Biochemist: The target is primosomal protein N' (replication factor Y), a superfamily II helicase from Syntrophaceticus schinkii. Its sequence, possibly a single domain, is: MIRVRLSGKDEEKVLSGAVQLAEHLKHTFKWDQIDILGPAPAPVLRVKGYYRYQVMLKGNCRKVRSKIDSCLAVYRKSNSVIINVEVDPFGF

The starting design is a 93-residue minibinder: MRFERLEINGYRIYILKWTDPDTGDFHNLILMAKDGRYKIYVYVFDKNDNLLEQKVLVLSEKEFDDLLSRFYKAYENDDYDAAYAIKDAVMAQ

In silico complex, binder last:
């Protein structure tokens, strides 16, 4: 499982980015056994003025990790949205 | 052609999306509204995930309502020309 979290001071920019990322990943992995969940607010939506939304990828993400990273690179070029990727710490 | 409606944290979100059958380009138009604020986002990717087009516009309520009506009409009629007309009008601003 991989959690992609988008953060930024402009909530609409963060949420629209999360919506677009979710649709992009659904399109890219439509023939893979990868479930795309979200976008959804992070459990704590706002920290120090930063809004936080997330998209989850469930399935054999290791098999397609380079393609995931390639998709995410497009969204990292924005200087107003921060992207953090977390791999499930219990997914050995 | 697909149309999605979402509501997240008070945002009303409408998505019109399609893949060009000849090029494989993926188009995603996103209307968002909250608290009297209205925007449209355009994202276009080629089949290799390269970003081809990207834009955001701030809209009046009237412009938002008009574009949303056009989303519904394009989807209901599976009218790709209407969908491209929306995208091109936004990109021309």
């Amino acid at each position: 499982m991989i959690r992609v979290r988008l953060s930024g001071k402009d909530e609409e920019k963060v949420l629209s980015g999360a919506v677009q990322l979710a649709e992009h990943l659904k399109h890219t992995f439509k023939w893979d056994q990868i479930d795309i969940l979200g976008p959804a607010p992070a459990p704590v939506l706002r920290v120090k003025g930063y809004y936080r939304y997330q998209v989850m990828l469930k399935g054999n993400c290791r098999k397609v990790r380079s393609k995931i990273d390639s998709c995410l690179a497009v969204y990292r070029k924005s200087n107003s949205v921060i992207i953090n990727v977390e791999v499930d710490p219990f997914g050995f | 052609m697909r149309f999605e409606r979402l509501e997240i944290n008070g945002y009303r979100i409408y998505i019109l999306k399609w893949t060009d059958p000849d090029t494989g380009d993926f188009h995603n138009l996103i209307l968002m509204a909250k608290d009297g604020r209205y925007k449209i986002y355009v994202y276009v990717f080629d089949k290799n995930d390269n970003l081809l087009e990207q834009k955001v516009l701030v809209l009046s309520e009237k412009e938002f309502d008009d574009l949303l009506s056009r989303f519904y009409k394009a989807y209901e009629n599976d009218d790709y020309d209407a969908a491209y007309a929306i995208k091109d009008a936004v990109m021309a601003q």

Where do they meet?

Structural biologist: The binder lays a sheet across the target helix carrying L15, V19, Q20 and E23. Binder loops reach target E11 at one end and target H24 and K67 at the other. All structures and outcomes here are computed, not measured, and real binding may differ.

Biochemist: The first round's substitution is N9R. In a binder loop, N9 hydrogen-bonds to target E11 and Y53. Would this be a step backward?

Structural biologist: No, the prediction is more like standing still. Arginine forms a salt bridge with target E11 and lies against target P41 and L45, but binder Y11 loses its hydrogen bond to that glutamate. Gains and losses may cancel, and the start remains the running best.

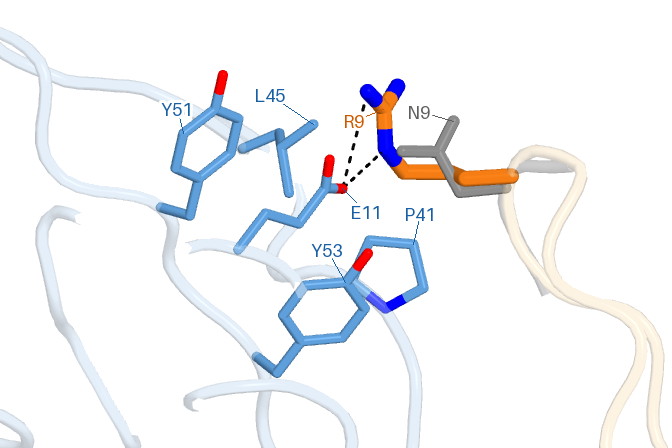
N9R near target E11, P41, L45 and Y53, with the old side chain gray, the new one orange and target residues blue. Dashes in these pictures mark polar contacts in a single prediction; a bond that most other predictions lack is treated as absent in the text.

Biochemist: On the binder's second strand, I15 rests against target V19 and E23. Could I15H weaken the interaction?

Structural biologist: Yes, it is predicted to weaken it greatly, and the binder can no longer be placed reliably. A polar ring is probably a poor replacement for isoleucine against the target's valine.

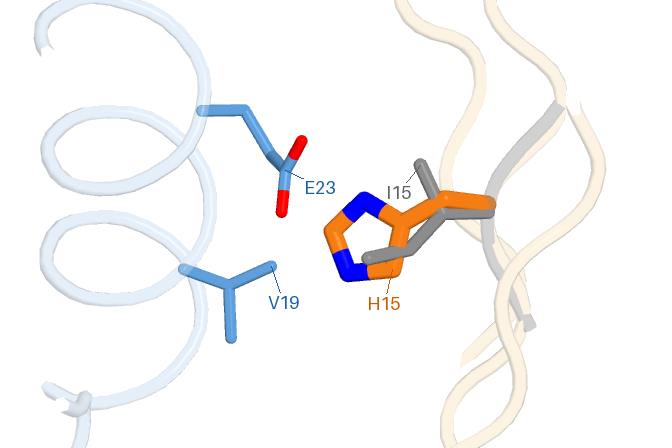
I15H superimposed on the earlier pose, beside target V19 and E23.

Biochemist: Binder Y11 hydrogen-bonds to target E11 and touches target E12 and L15, while third-strand F26 meets target E23 and H27. Is binding better with Y11I+F26T?

Structural biologist: No, it is predicted to be far worse, with no dependable binding arrangement. Removing aromatic rings at both ends of the helix may cost too much packing, though I can't separate their effects.

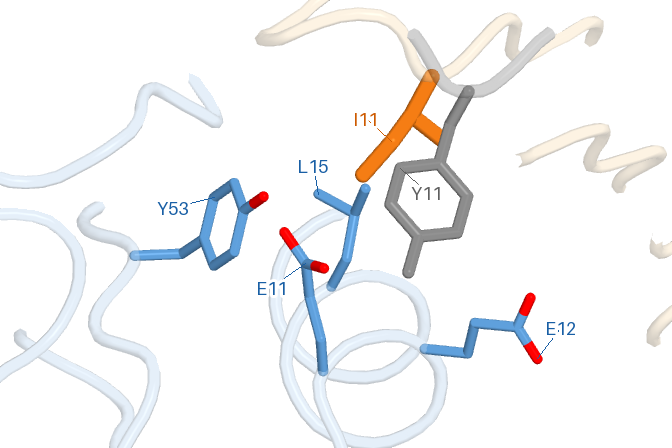
Y11I with target E11, E12, L15 and Y53.

Biochemist: Y43, on the binder's fourth strand, leans on target Q20. Would you keep Y43K or drop it?

Structural biologist: Keep it; predicted binding improves, making this the running best. Lysine hydrogen-bonds to target Q20 and lies along target Y75, although binder N28 lets go of that glutamine. A flexible hydrogen-bond donor seems to suit this partly polar spot.

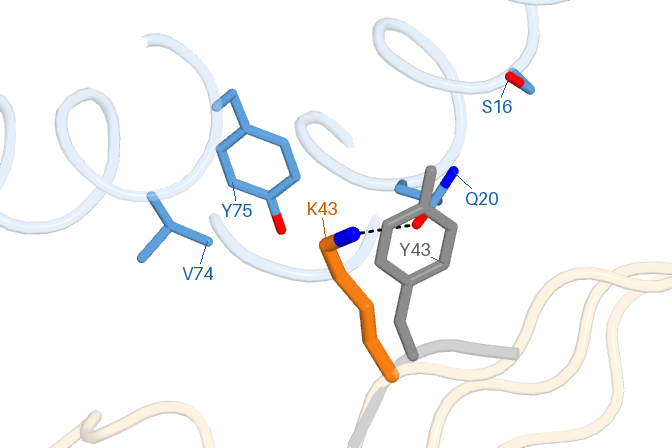
Y43K among target S16, Q20, V74 and Y75.

Biochemist: E4, on the binder's first strand, sits near another negative charge, target E23. Would E4R be a step backward?

Structural biologist: Yes, computed binding worsens sharply, and the binder's placement becomes uncertain. Reversing the charge ought to relieve repulsion, so the contacts don't explain this.

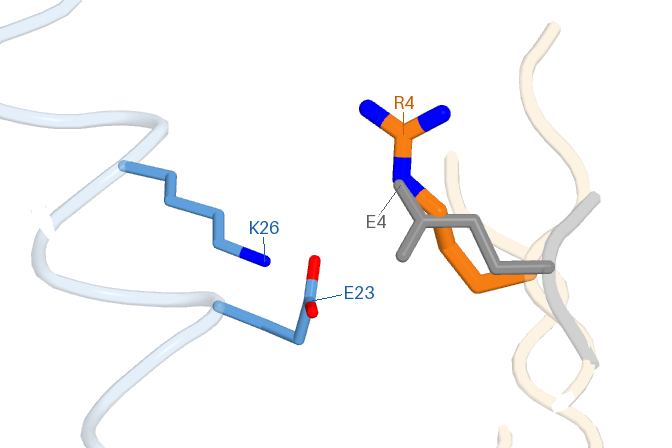
E4R superimposed on the earlier pose, near target E23 and K26.

Biochemist: Binder F26 now touches only target H27. Could F26Y weaken the interaction?

Structural biologist: Yes, weaker binding is expected. Tyrosine keeps that contact and hydrogen-bonds to the backbone of target E23, but binder N28 and D49 lose packing against target E23 and H24, respectively. Accommodating the hydroxyl may shift its neighbors.

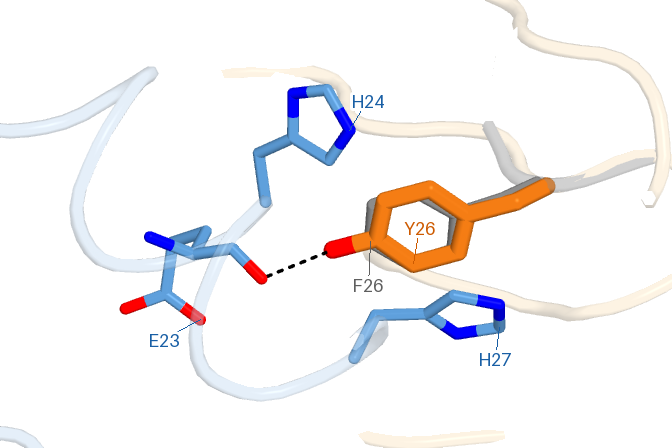
F26Y beside target E23, H24 and H27.

Biochemist: Binder N9 still bonds to target E11 and Y53, and fourth-strand F45 covers target H24 and V74. Is binding better with N9R+F45I?

Structural biologist: Yes, it is predicted to be better, and the pair joins the running best. Arginine again reaches target E11, P41 and L45, isoleucine retains target H24, and binder T19 gains a hydrogen bond to target H27. N9R alone makes little difference in the starting design, which points toward F45I or the combination, but F45I isn't isolated.

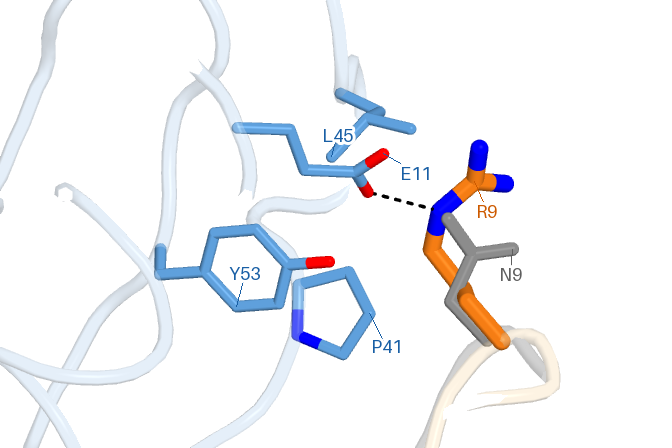
N9R amid target E11, P41, L45 and Y53.

Biochemist: The binder's second-strand I13 sits on target L15 and V19, while its loop residue L51 has no consistent partner. Keep I13W+L51Y or drop it?

Structural biologist: Drop it; modelled binding suffers. Tryptophan adds target S16 and tyrosine reaches target V74 and S78, yet binder I15 comes off target V19. The added bulk may disturb the central packing, though either substitution could be responsible.

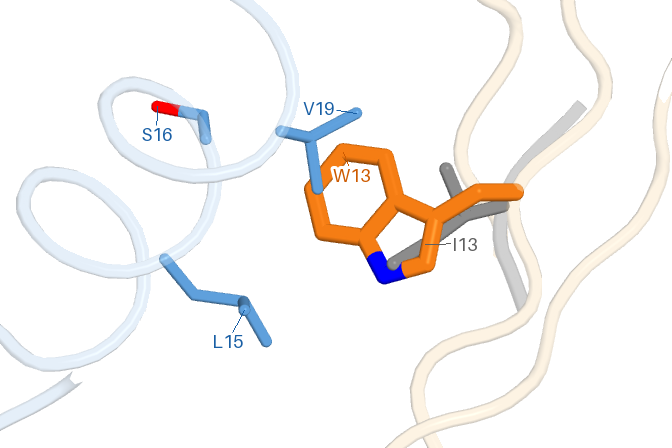
I13W against target L15, S16 and V19.

Biochemist: In this running best, binder E4 has no lasting target contact. Would E4R be a step backward here?

Structural biologist: Yes, predicted binding worsens. The binder sits differently, with the arginine just grazing target E11 and E12. The extra positive charge may favor a poorer arrangement near that acidic patch.

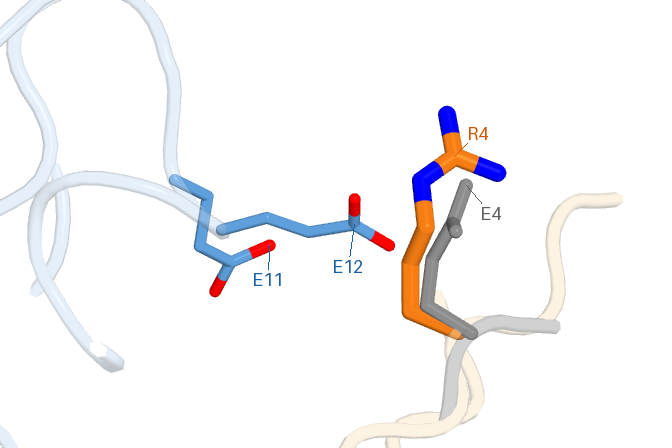
E4R near target E11 and E12, with the earlier binder overlaid on the variant's pose.

Biochemist: On the binder, third-strand N28 touches target E23, and K43 engages target Q20 and Y75. Could N28Q+K43E weaken the interaction?

Structural biologist: Yes, the prediction is that it does. The binder relocates, with glutamine hydrogen-bonding to target E11 and glutamate lying against target V44 and L45. Losing lysine's bond to target Q20 plausibly contributes, but both residues change together.

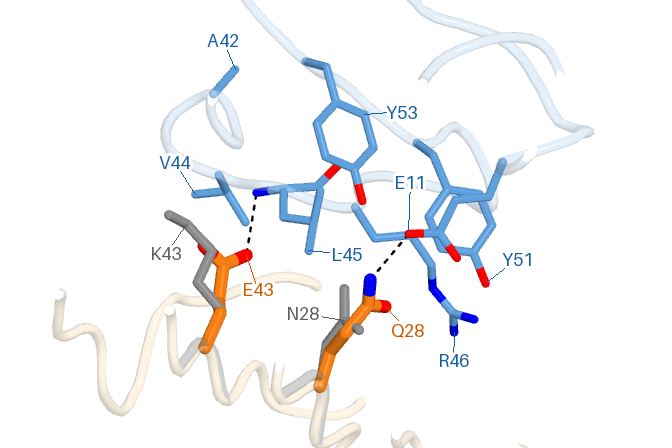
N28Q+K43E near target E11, V44 and L45, with the earlier binder overlaid on the variant's pose.

Biochemist: Binder I45 rests on target H24. Is binding better with I45Y?

Structural biologist: No, it is computed to be much worse. Tyrosine keeps that contact and hydrogen-bonds to target Y75, but binder T19 loses its bond to target H27, and binder F26 leaves target E23 and H24. A large ring here probably unsettles the neighboring strands.

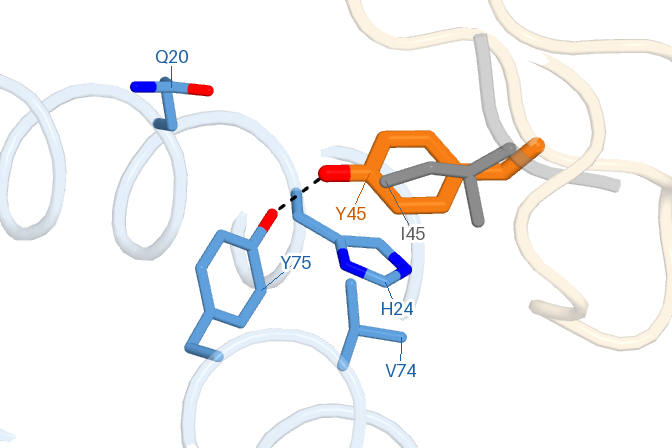
I45Y among target Q20, H24, V74 and Y75.

Biochemist: Binder F26 currently spans target E23, H24 and H27. Would you keep F26W?

Structural biologist: Either way; predicted binding hardly shifts, so phenylalanine stays. Tryptophan covers the same residues, while binder T19 loses its hydrogen bond to target H27. There seems to be room for a larger ring but no reward for it.

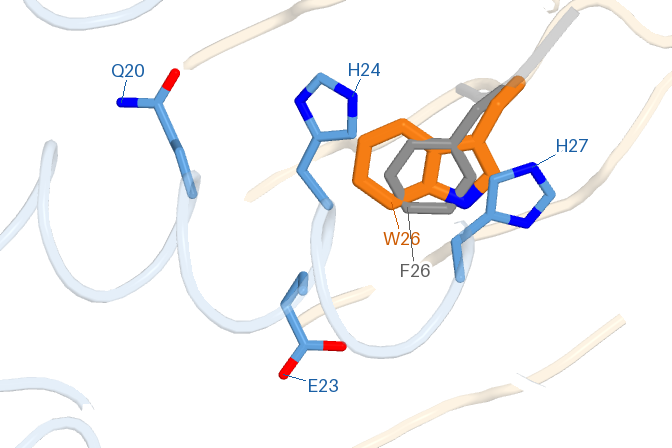
F26W with target Q20, E23, H24 and H27.

Biochemist: K17, on the binder's second strand, forms a salt bridge with target E23. Would K17T be a step backward?

Structural biologist: No, a predicted step forward, and the new running best. Threonine still touches target E23, binder R2 takes over the salt bridge, and binder L6 gains target P39. Threonine suits strands, and its short side chain may leave room for that arginine.

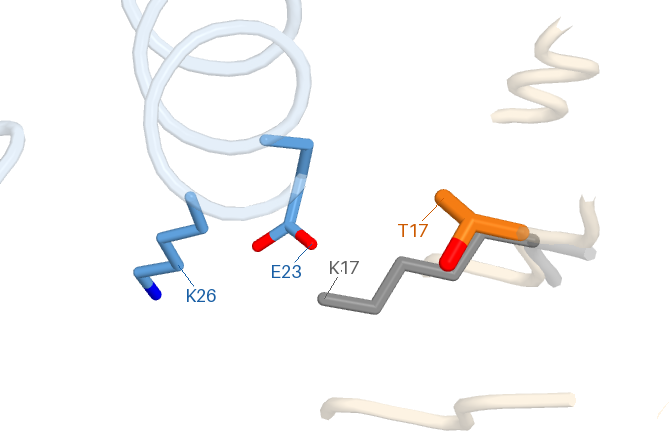
K17T beside target E23 and K26.

Biochemist: The binder's first-strand I8 contacts target P39, and its I45 contacts target H24. Could I8E+I45L weaken the interaction?

Structural biologist: Yes, severe weakening is expected. Glutamate meets target P41 instead and leucine stays on target H24, while binder K43 loses its hydrogen bonds to target Q20 and N79. A charge beside nonpolar prolines may be costly, but leucine's different shape could matter too.

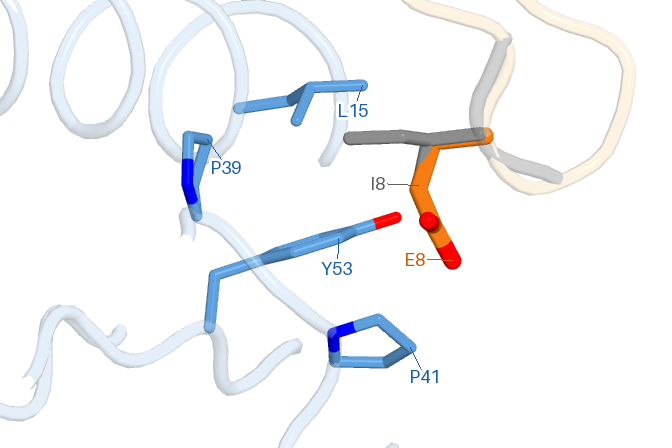
I8E near target L15, P39, P41 and Y53.

Biochemist: Binder loop residue D49 hydrogen-bonds to target H24 and S70 and pairs with target K67, while binder I45 touches that same histidine. Is binding better with I45Y+D49H?

Structural biologist: No, far worse in the prediction. Tyrosine again bonds to target Y75. The new histidine bonds to target H24 and touches target T28, but the salt bridge is gone. Since I45Y alone is already very damaging, the cost of D49H is unclear.

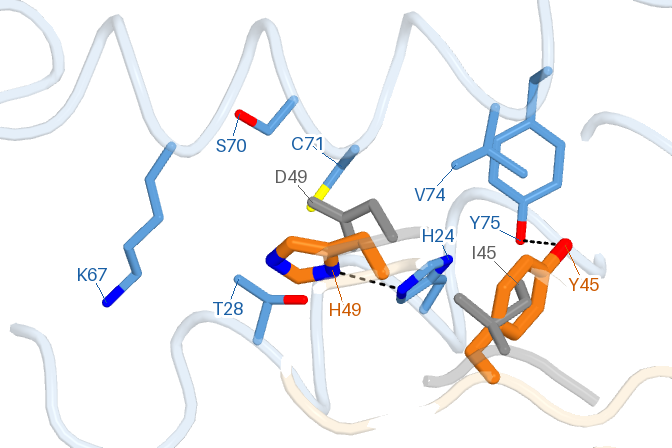
I45Y+D49H with target H24, T28, K67, S70 and Y75.

Biochemist: Binder R9 pairs with target E11, bonds to target Y53 and lies on target P41 and L45. In another binder loop, K47 bonds through its backbone to target K67. Keep R9Y+K47D or drop it?

Structural biologist: Either way; computed binding is similar, and the running best stands. Tyrosine preserves the packing without arginine's polar contacts, suggesting those are dispensable. Aspartate keeps the backbone bond, which needs no particular side chain. Opposing effects could also be cancelling.

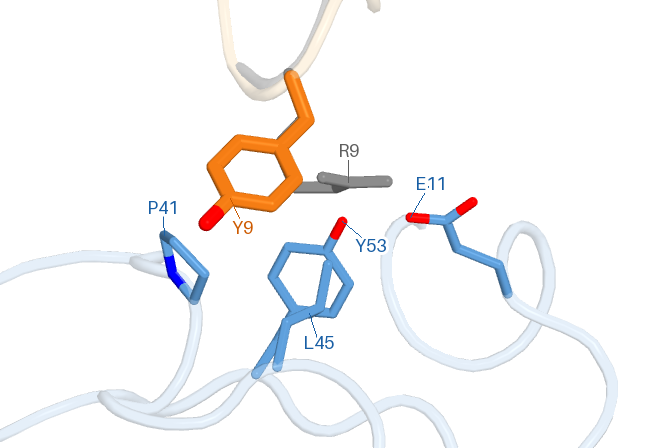
R9Y beside target E11, P41, L45 and Y53.

Biochemist: On the binder's third strand, G24 only brushes target H27, and I30 sits against target V19 and Q20. Would G24E+I30V be a step backward?

Structural biologist: No, a step forward for modelled binding, so both enter the running best. Valine keeps the same partners, glutamate finds no stable one, and binder N28 gains packing and a backbone hydrogen bond with target Q20. The smaller valine may let the strand settle closer, but neither substitution can take sole credit.

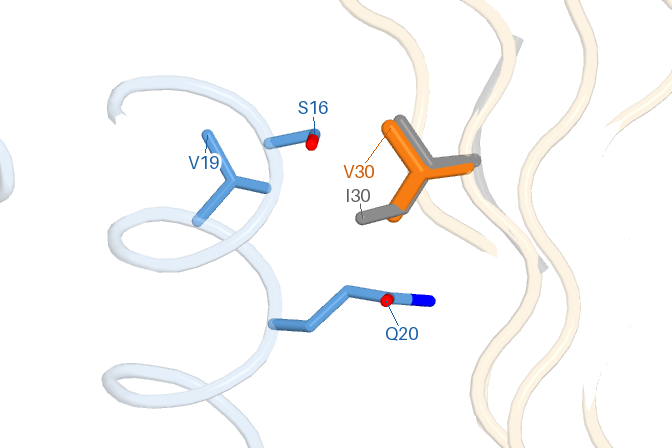
I30V against target S16, V19 and Q20.

Biochemist: Binder T17 touches target E23, while binder N28 both packs against and hydrogen-bonds to target Q20. Could T17K+N28S weaken the interaction?

Structural biologist: Yes, it is predicted to. Lysine regains the salt bridge to target E23 as binder R2 loses it. Serine still bonds to target Q20 but lacks the packing, and binder K43 loses its bond there. This fits the earlier preference for threonine, though serine may share the blame.

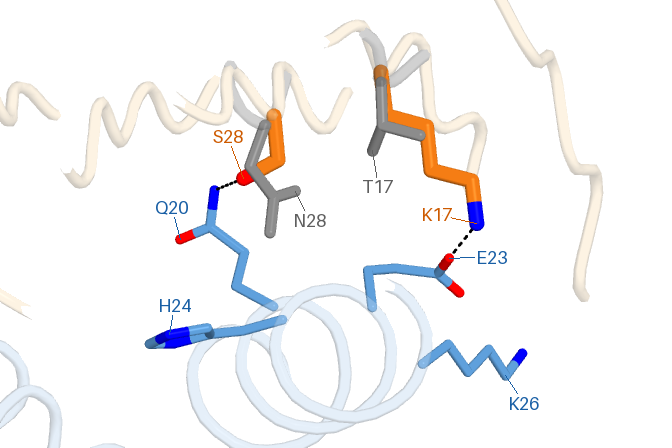
T17K+N28S with target Q20, E23, H24 and K26.

Biochemist: Which design comes out best overall?

Structural biologist: The one carrying N9R+K17T+G24E+I30V+Y43K+F45I. It is predicted to bind far better than the start, with a confidently modelled interface. Its sequence is: MRFERLEIRGYRIYILTWTDPDTEDFHNLVLMAKDGRYKIYVKVIDKNDNLLEQKVLVLSEKEFDDLLSRFYKAYENDDYDAAYAIKDAVMAQ

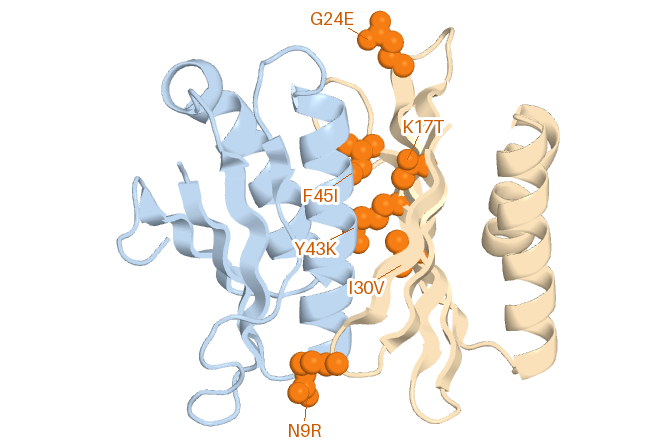
The whole final complex, with the target pale blue, the binder pale orange and side chains that differ from the start as orange spheres.

Biochemist: So what does this target want from a binder?

Structural biologist: The predictions favor compact nonpolar side chains at binder positions 13, 15 and 30, covering target L15 and V19. The best design flanks these with aromatic rings at binder positions 11 and 26, where the latter accepts phenylalanine or tryptophan better than tyrosine. It also keeps isoleucines at binder positions 8 and 45, against target P39 and H24.

Around that core, they favor binder K43 donating a hydrogen bond to target Q20, and a short threonine at binder position 17, with binder R2 pairing with target E23. Binder D49 supplies a salt bridge to target K67, though its separate worth is unknown, and binder position 9 appears tolerant.

They argue against histidine at binder position 15, arginine at 4 and tyrosine at 45. Less certainly, because the evidence comes from paired substitutions, they disfavor extra bulk at 13 and negative charge at 8 or 43. Above all, they discourage adding a local hydrogen bond at the expense of packing along the target helix.